Engineer: The target is bacterial holo-[acyl-carrier-protein] synthase: MIAGMGIDIIEIERIKGVFEKRGEKFIKRVYTEDELKYCHTFAEPFTHLAARFSAKEAYYKAVGFGVISFHEIEVYNLPTGKPEIRLHGETLARWESIGSPRIHVSLSHNRLMATAVVVLEGERLNGGNGT

The starting binder is a nanobody, numbered sequentially along its chain: EVQLLESGGGEVQPGGSLRLSCAASGFSIILYAMSWYRQAPGKQREWVSTIKVLGITEYAESVKGRFTISRDNAKNTLYLQMSSLRAEDTAVYYCARLKPIPGNEPGFEVDVWGQGTLVTVKP

Co-folded model of the target and the binder:
Amino acid sequence: MIAGMGIDIIEIERIKGVFEKRGEKFIKRVYTEDELKYCHTFAEPFTHLAARFSAKEAYYKAVGFGVISFHEIEVYNLPTGKPEIRLHGETLARWESIGSPRIHVSLSHNRLMATAVVVLEGERLNGGNGT
Amino acid sequence: EVQLLESGGGEVQPGGSLRLSCAASGFSIILYAMSWYRQAPGKQREWVSTIKVLGITEYAESVKGRFTISRDNAKNTLYLQMSSLRAEDTAVYYCARLKPIPGNEPGFEVDVWGQGTLVTVKP
């Protein structure tokens, strides 16, 4: 059963602009060390940073509420290259409190834009209790 | 117009130190991988060091532990701190902006060259 769904699209130039203005401090606040380790293997890292940023946005849209901390939503790749989401901190605790729905993610990009979709598979989310 | 202008070269005794600067104009240095190259008389230009967009640094084996690449985003300037200089470090040093090689995700090629600054380590 689909328990939630979120989609996001972002201009890669927006990520470049934030990095140009805020530098490494901003990047370390948004991305995990493992995400940065992966992205630095590419000559052009901004496409991959933008896709991960979009995935974090899509995750929060899929749950519909929670603590907004992009550092706690980690995108990683299986050896096959397939992206997955791993949660940390309060974001992990909140996800557990709503029944630990299975997280599906897909990423795509072109030269200008990056996008992500997140689907939560499982039981009904607790946010539907009507208070 | 994109330009790279090196400075800081000169003569130095063996074991001495120099700091090279590369002032960039027409682009933000933080958005590109940047490198130093050098060319000794009669030799091919060789790679010295790179600083990648996310701050990862790499060095040629011949300069590891003696040279440090860095950048100052506020001044839009790339640096090479050279220490424990040897006669074989005598060369014209070039600042370079890199771009990805199409279809080769880890690969770079030089996009823009500076004019070079001469470093002479006396015998």
């Amino acid at each position: 059963m689909i328990a939630g769904m979120g989609i996001d699209i972002i201009e890669i130039e927006r990520i470049k602009g934030v990095f140009e203005k805020r530098g490494e401090k901003f990047i370390k606040r948004v991305y995990t060390e493992d995400e940065l380790k992966y992205c630095h293997t590419f000559a052009e890292p901004f496409t991959h940073l933008a896709a991960r940023f979009s995935a974090k946005e899509a995750y929060y849209k899929a749950v519909g509420f929670g603590v907004i901390s992009f550092h706690e939503i980690e995108v990683y790749n299986l050896p096959t290259g397939k992206p997955e989401i791993r949660l940390h901190g309060e974001t992990l605790a909140r996800w557990e409190s709503i029944g630990s729905p299975r997280i599906h993610v897909s990423l795509s990009h072109n030269r200008l834009m990056a996008t992500a979709v997140v689907v939560l598979e499982g039981e009904r989310l607790n946010g539907g209790n009507g208070t | 117009e994109v330009q790279l202008l090196e400075s800081g070269g000169g003569e130095v005794q063996p074991g001495g130190s120099l700091r090279l600067s590369c002032a960039a104009s027409g682009f933000s240095i933080i958005l590109y991988a940047m490198s130093w190259y050098r060319q000794a008389p009669g030799k091919q230009r060789e790679w010295v060091s790179t600083i990648k967009v996310l701050g990862i640094t790499e060095y040629a084996e011949s300069v590891k532990g003696r040279f440090t690449i860095s950048r100052d985003n506020a001044k839009n300037t790339l640096y090479l701190q050279m220490s424990s200089l040897r006669a074989e470090d005598t060369a014209v040093y070039y600042c370079a902006r890199l771009k990805p090689i199409p279809g080769n995700e880890p690969g770079f090629e030089v996009d823009v060259w500076g004019q070079g600054t001469l470093v002479t380590v006396k015998p």

Analyst: Everything said here about structures and binding comes from computational predictions, not measurements.

Engineer: Imagine a candidate with S28R+I56Y. Binder S28, in CDR1, hydrogen-bonds to target E20, and I56, in CDR2, rests against target H40. How would its affinity compare with the starting binder's?

Analyst: Predicted affinity is much higher, and this becomes the current lead. R28 forms a salt bridge with target E20. Y56 keeps target H40, reaches L36 and hydrogen-bonds to the backbone of K37. Charge pairing and broader aromatic packing may both help, but their contributions can't be separated here.

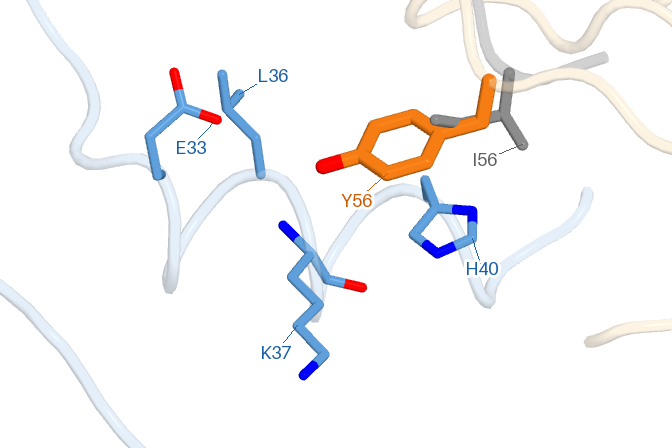
I56Y beside target E33, L36, K37 and H40, with the old side chain gray, the new one orange and target residues blue. In every panel, a dashed line is a polar contact in that particular model; a bond that most other predictions lack is treated as absent in the text.

Engineer: Binder P100, in CDR3, lies against target loop residues A43 and E44. How does P100M look for binding?

Analyst: Poor: predicted binding deteriorates sharply. M100 keeps target A43 but loses E44, and binder E105 loses both its packing against target F42 and its backbone hydrogen bond with A43. Proline's rigid ring probably holds CDR3 in a shape that fits this loop.

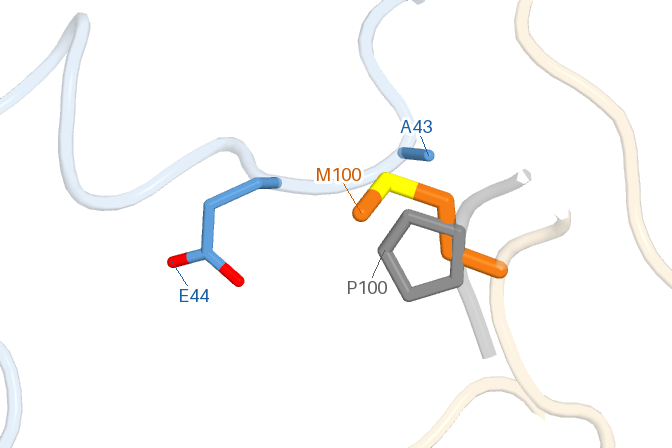
P100M beside target A43 and E44.

Engineer: Binder V53, in CDR2, touches target F19, P45 and F46. Does the V53P candidate lose affinity?

Analyst: No, predicted affinity is roughly preserved, though the mutation isn't carried forward. P53 retains target P45 and F46 while losing F19, and binder L54 picks up target L49. Another compact, nonpolar residue seems to serve about as well on this hydrophobic patch.

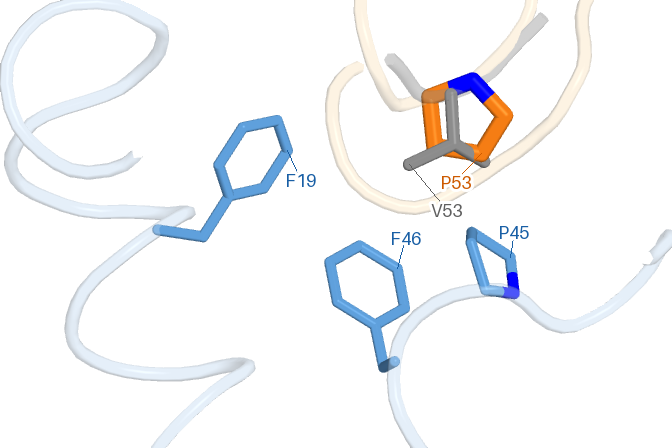
V53P with target F19, P45 and F46.

Engineer: Binder Y56 lies against target L36 and H40 and bonds to the K37 backbone. In what direction, if any, would Y56K move binding?

Analyst: Steeply downward, in the prediction. K56 holds on to target H40 alone. Binder L54 gains target L49, but a slender, charged lysine apparently can't replace the broad ring lying along this helix.

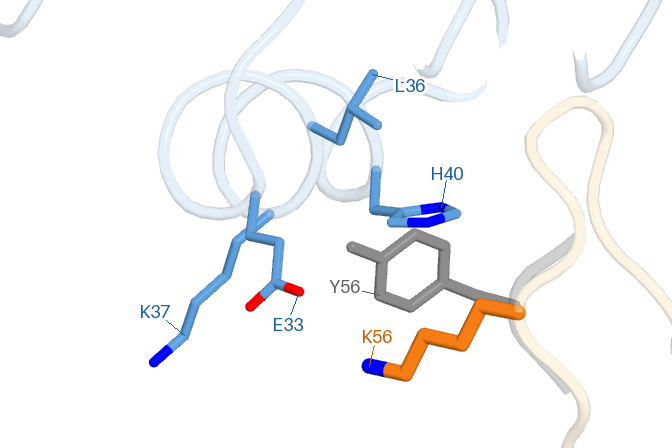
Y56K near target E33, L36, K37 and H40.

Engineer: Quick question: does V53L+F108Y make the nanobody bind better? V53 sits on target F19, P45 and F46, while F108, in CDR3, touches target A43.

Analyst: No, it is predicted to bind far worse. No reliable bound arrangement emerges, so there are no new contacts to interpret. Leucine might crowd the patch, or the added hydroxyl might fit badly, but neither mutation can be singled out.

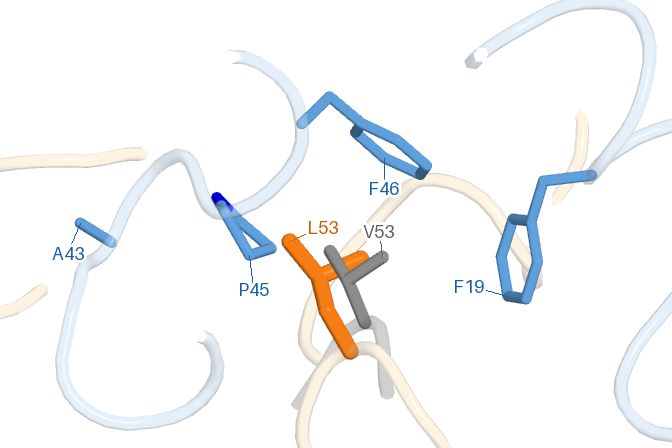
V53L with target F19, A43, P45 and F46.

Engineer: Picture the current lead with only K52L+E105M changed. K52, in CDR2, just grazes target H40. E105, in CDR3, touches target F42 and shares a backbone hydrogen bond with A43. How would affinity compare?

Analyst: Computed affinity is much lower. L52 settles against target H40, but M105 makes no lasting contact. The binder seems to shift: its R71 pairs with target E24, its N73 bonds to the backbone of target E20, and its L54 leaves target F19. Losing the hold on the target loop is a plausible cause, though either mutation could contribute.

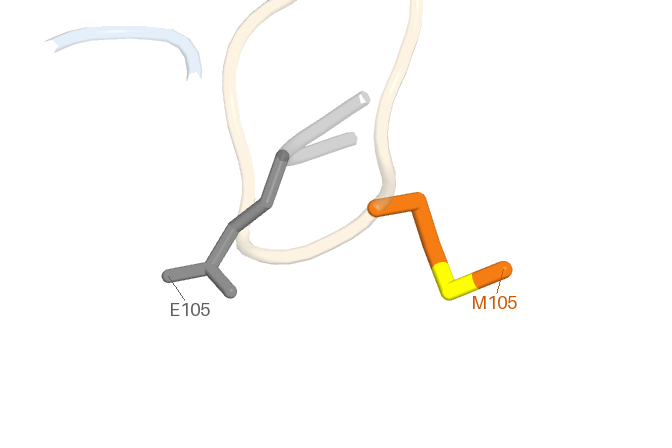
E105M with the old binder laid onto the new pose, and no target residue close enough to be drawn.

Engineer: How does P100M+G107F look? Both are in CDR3, where P100 meets target A43 and E44, and G107 only brushes target A43.

Analyst: Poor, with modelled binding far weaker and no dependable placement on the target. P100M is already very damaging alone, so all this shows about G107F is that it doesn't rescue it.

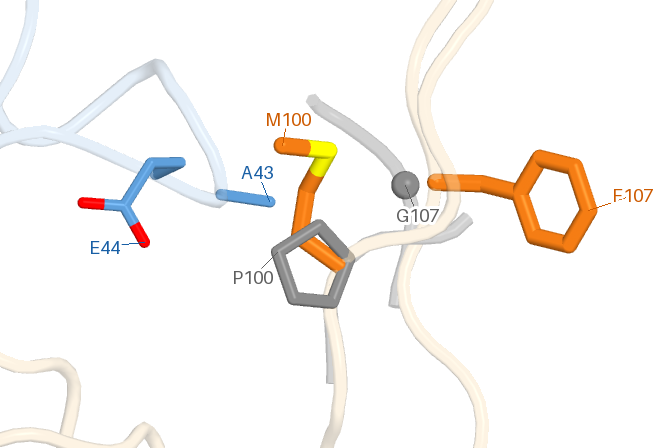
P100M+G107F laid onto the earlier design's pose, beside target A43 and E44.

Engineer: Binder I30, in CDR1, touches target F19, and binder F108 touches target A43. Does the I30L+F108I candidate lose affinity?

Analyst: Yes, a large loss is predicted. L30 contacts target F19 and E20, but I108 finds no stable partner. Binder P100 also loses target E44, and binder E105 lets go of target F42 and A43. The losses cluster in CDR3, suggesting that the phenylalanine ring supports that loop, although I30L can't be cleared.

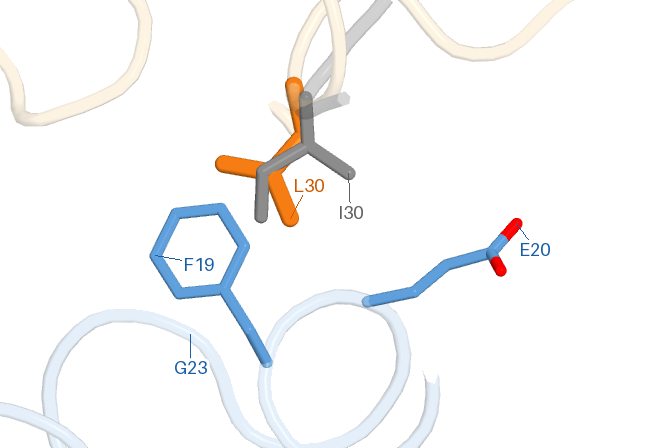
I30L near target F19, E20 and G23.

Engineer: Binder L54, in CDR2, nestles among target F19, C39, H40 and P45. Which way, if any, would L54V move binding?

Analyst: Far downward, by prediction, leaving no trustworthy picture of the complex. Valine is still hydrophobic, but it is shorter and branches closer to the backbone. It probably can't reach into this pocket between the target's helices.

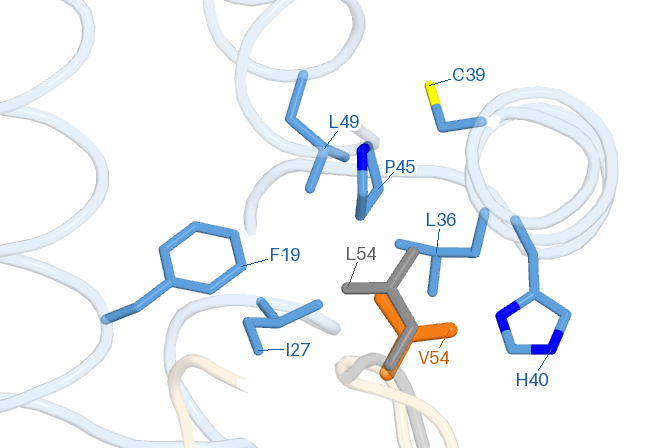
L54V among target F19, I27, L36, C39, H40, P45 and L49.

Engineer: Binder I30 leans on target F19. Does I30R make binding better?

Analyst: No, expected binding is much worse, and the binder's position becomes uncertain. The likely problem is a long, charged side chain where a compact hydrophobic one meets the aromatic ring.

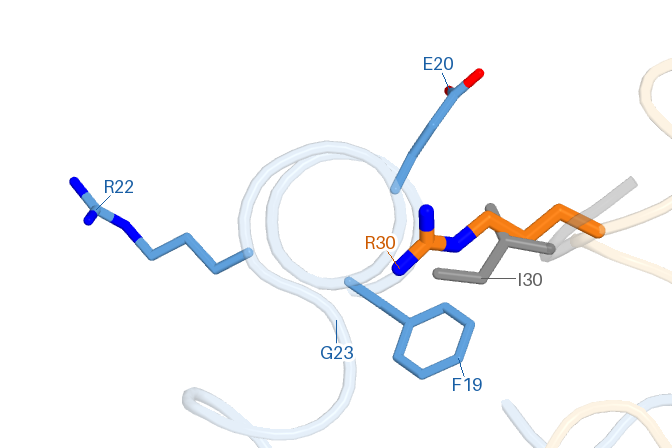
I30R beside target F19, E20, R22 and G23.

Engineer: Suppose a candidate differs from the current lead only by P106H. That CDR3 proline makes just glancing contact with target T41 and A43. How would affinity compare?

Analyst: Predicted affinity is higher, so P106H joins S28R+I56Y in the current lead. H106 rests against target T41 and F42 and hydrogen-bonds to the T41 backbone, while binder L54 gains target L49. Histidine seems to suit the point where the helix gives way to a loop, offering a ring for packing and a nitrogen for bonding.

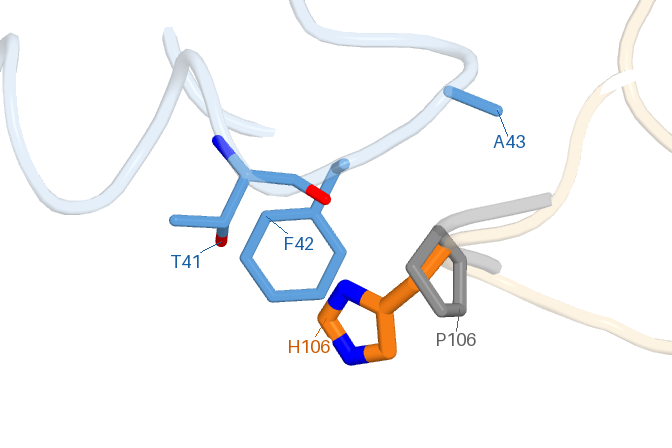
P106H with target T41, F42 and A43.

Engineer: Binder Y56 now covers target L36, K37 and H40, and binder H106 has those contacts with target T41 and F42. How does Y56L+H106Y look?

Analyst: Poor: computed binding falls a long way. L56 touches only target H40. Y106 still lies against target T41 and F42 but lacks the backbone hydrogen bond. Either loss could matter, and this pair alone can't divide the blame.

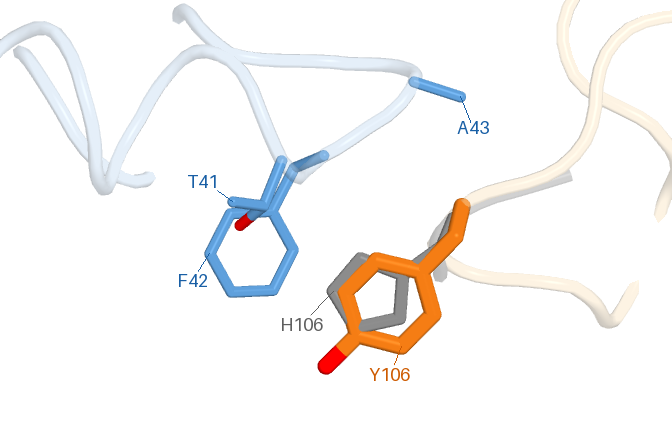
H106Y with target T41, F42 and A43.

Engineer: Binder L31, in CDR1, contacts target E20 and F46. Does L31Q cost affinity?

Analyst: Yes, predicted affinity drops. Q31 gains a hydrogen bond to target E20 but leaves F46. Binder R28 also loses its packing against target E20, and binder V53 loses target P45. Although binder L54 picks up target F46, the new polar bond apparently doesn't repay the lost packing.

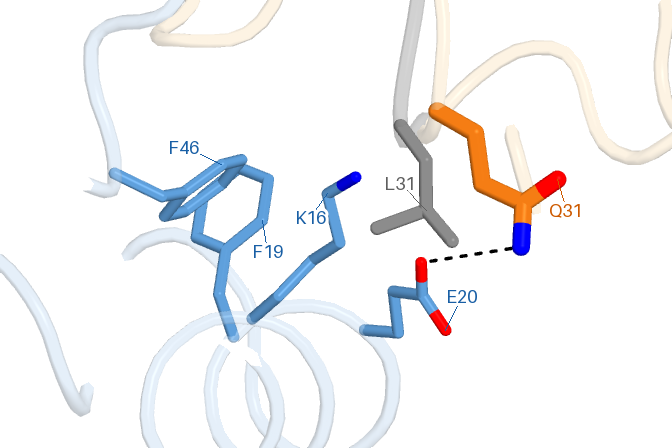
L31Q near target K16, F19, E20 and F46.

Engineer: With H106 in the binder, in what direction, if any, would Y56K move binding? The tyrosine spans target L36, K37 and H40.

Analyst: Downward again in the prediction, though less steeply than before. Lysine once more keeps only target H40, which supports the idea that coverage of this helix matters.

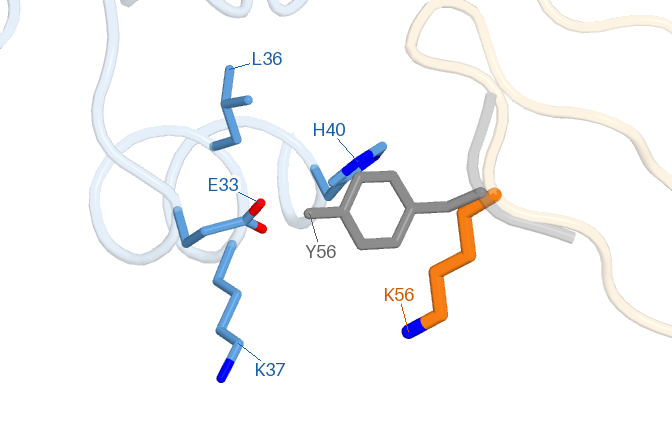
Y56K beside target E33, L36, K37 and H40.

Engineer: Does Y56L alone improve binding, replacing that same ring on target L36, K37 and H40?

Analyst: No, it is modelled to bind worse. Leucine also retains just target H40, so being hydrophobic seems insufficient without tyrosine's reach. The drop is smaller than with Y56L+H106Y, suggesting that H106Y adds its own cost in that pair.

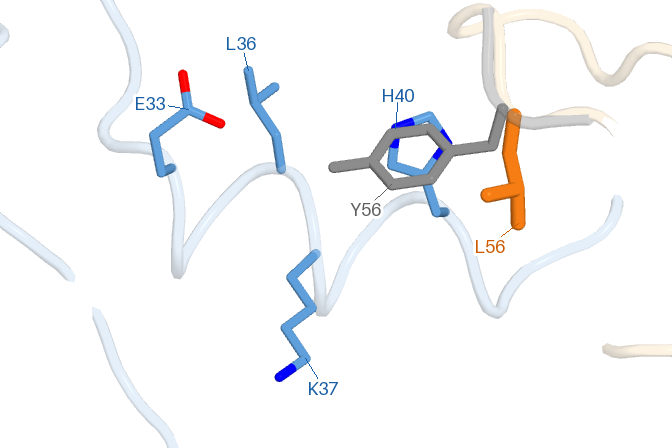
Y56L beside target E33, L36, K37 and H40.

Engineer: Imagine the current lead with V53K, replacing the valine on target F19, P45 and F46. How would affinity compare?

Analyst: Expected affinity is lower. K53 keeps target P45 and F46 and adds a salt bridge with E44 and a hydrogen bond to the A43 backbone, but loses F19. Proline loses that contact too with no evident penalty, so the contacts don't explain the drop. Stripping water from a charge beside a hydrophobic patch may be the cost.

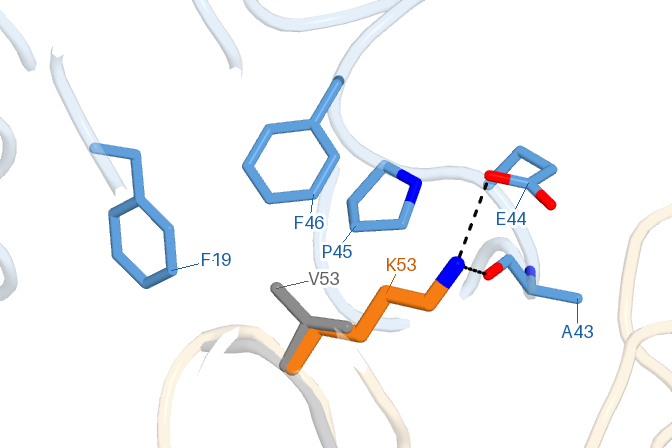
V53K with target F19, A43, E44, P45 and F46.

Engineer: In the current lead, P100 rests on target A43. How does P100D look for binding?

Analyst: Poor, with a large predicted decline. D100 touches target F42 and A43 and hydrogen-bonds to the backbone of A43 and E44, and binder A33, L54 and F108 find new contacts. However, binder E105 and H106 lose their hydrogen bonds to the target backbone, and L54 loses target L49. As with methionine, removing proline seems to disturb how the rest of CDR3 sits.

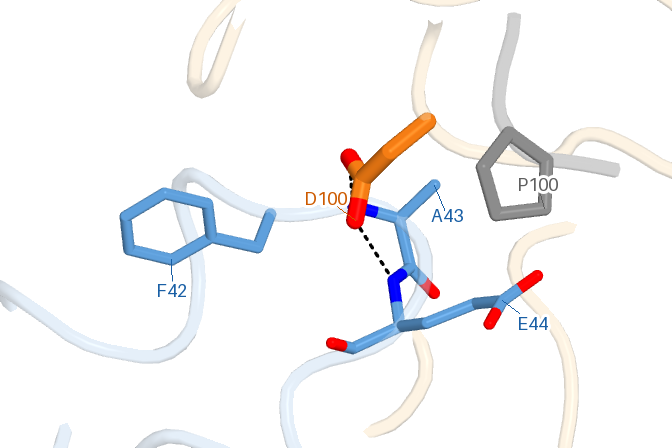
P100D near target F42, A43 and E44.

Engineer: Binder I30 now contacts target F19 and E20. Does the I30A candidate lose affinity?

Analyst: Yes, modelled affinity falls. A30 scarcely reaches target F19 and no longer meets E20. A methyl group is probably too small to cover this part of the helix.

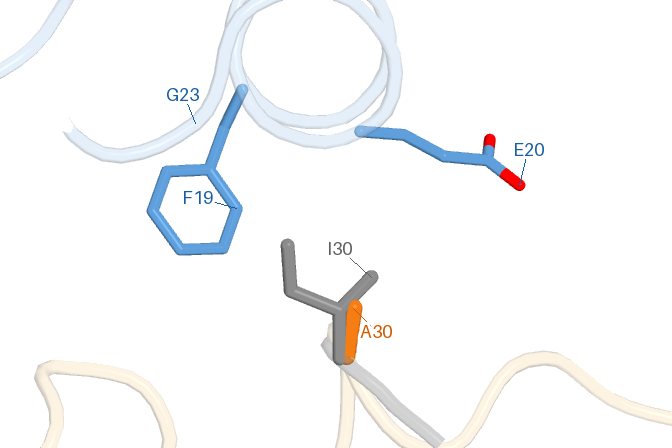
I30A beside target F19, E20 and G23.

Engineer: Which candidate comes out best overall?

Analyst: The one carrying S28R+I56Y+P106H. It is predicted to bind far better than the starting nanobody, with a confidently modelled interface. Its sequence is: EVQLLESGGGEVQPGGSLRLSCAASGFRIILYAMSWYRQAPGKQREWVSTIKVLGYTEYAESVKGRFTISRDNAKNTLYLQMSSLRAEDTAVYYCARLKPIPGNEHGFEVDVWGQGTLVTVKP

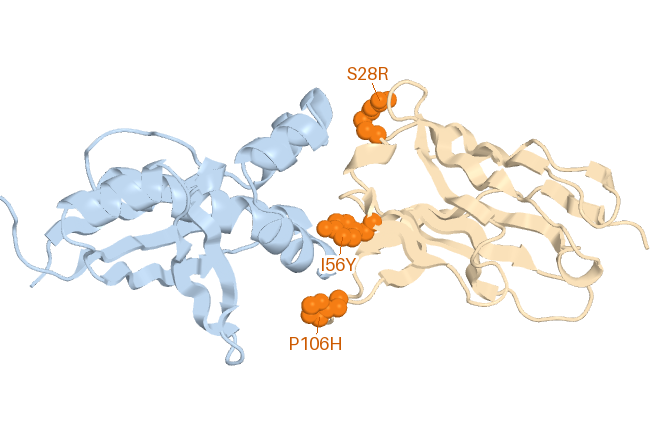
The whole final complex, with the target pale blue, the binder pale orange and side chains that differ from the start as orange spheres.

Engineer: So what does this target want from a binder?

Analyst: The predictions favor well-fitted nonpolar side chains over target F19, P45 and F46. On the binder, that means isoleucine's bulk at 30, leucine at 31, a compact valine or proline at 53, and leucine's reach at 54. Around that center they favor tyrosine at 56, spanning target L36, K37 and H40. Arginine at 28 complements target E20, though its separate benefit is unknown.

In CDR3, they favor keeping P100, apparently for shape, with binder E105 bonding backbone to backbone with target A43, and binder H106 bonding to the backbone of target T41. Binder F108 looks worth keeping too, although it is only ever changed alongside another residue.

The predictions argue against shortening binder positions 30 or 54, putting positive charge at 30 or 53, making 31 polar, or giving up the ring at 56. Extra hydrogen bonds or salt bridges appear to be a poor trade when they disturb the hydrophobic center or the existing hold on the target's backbone.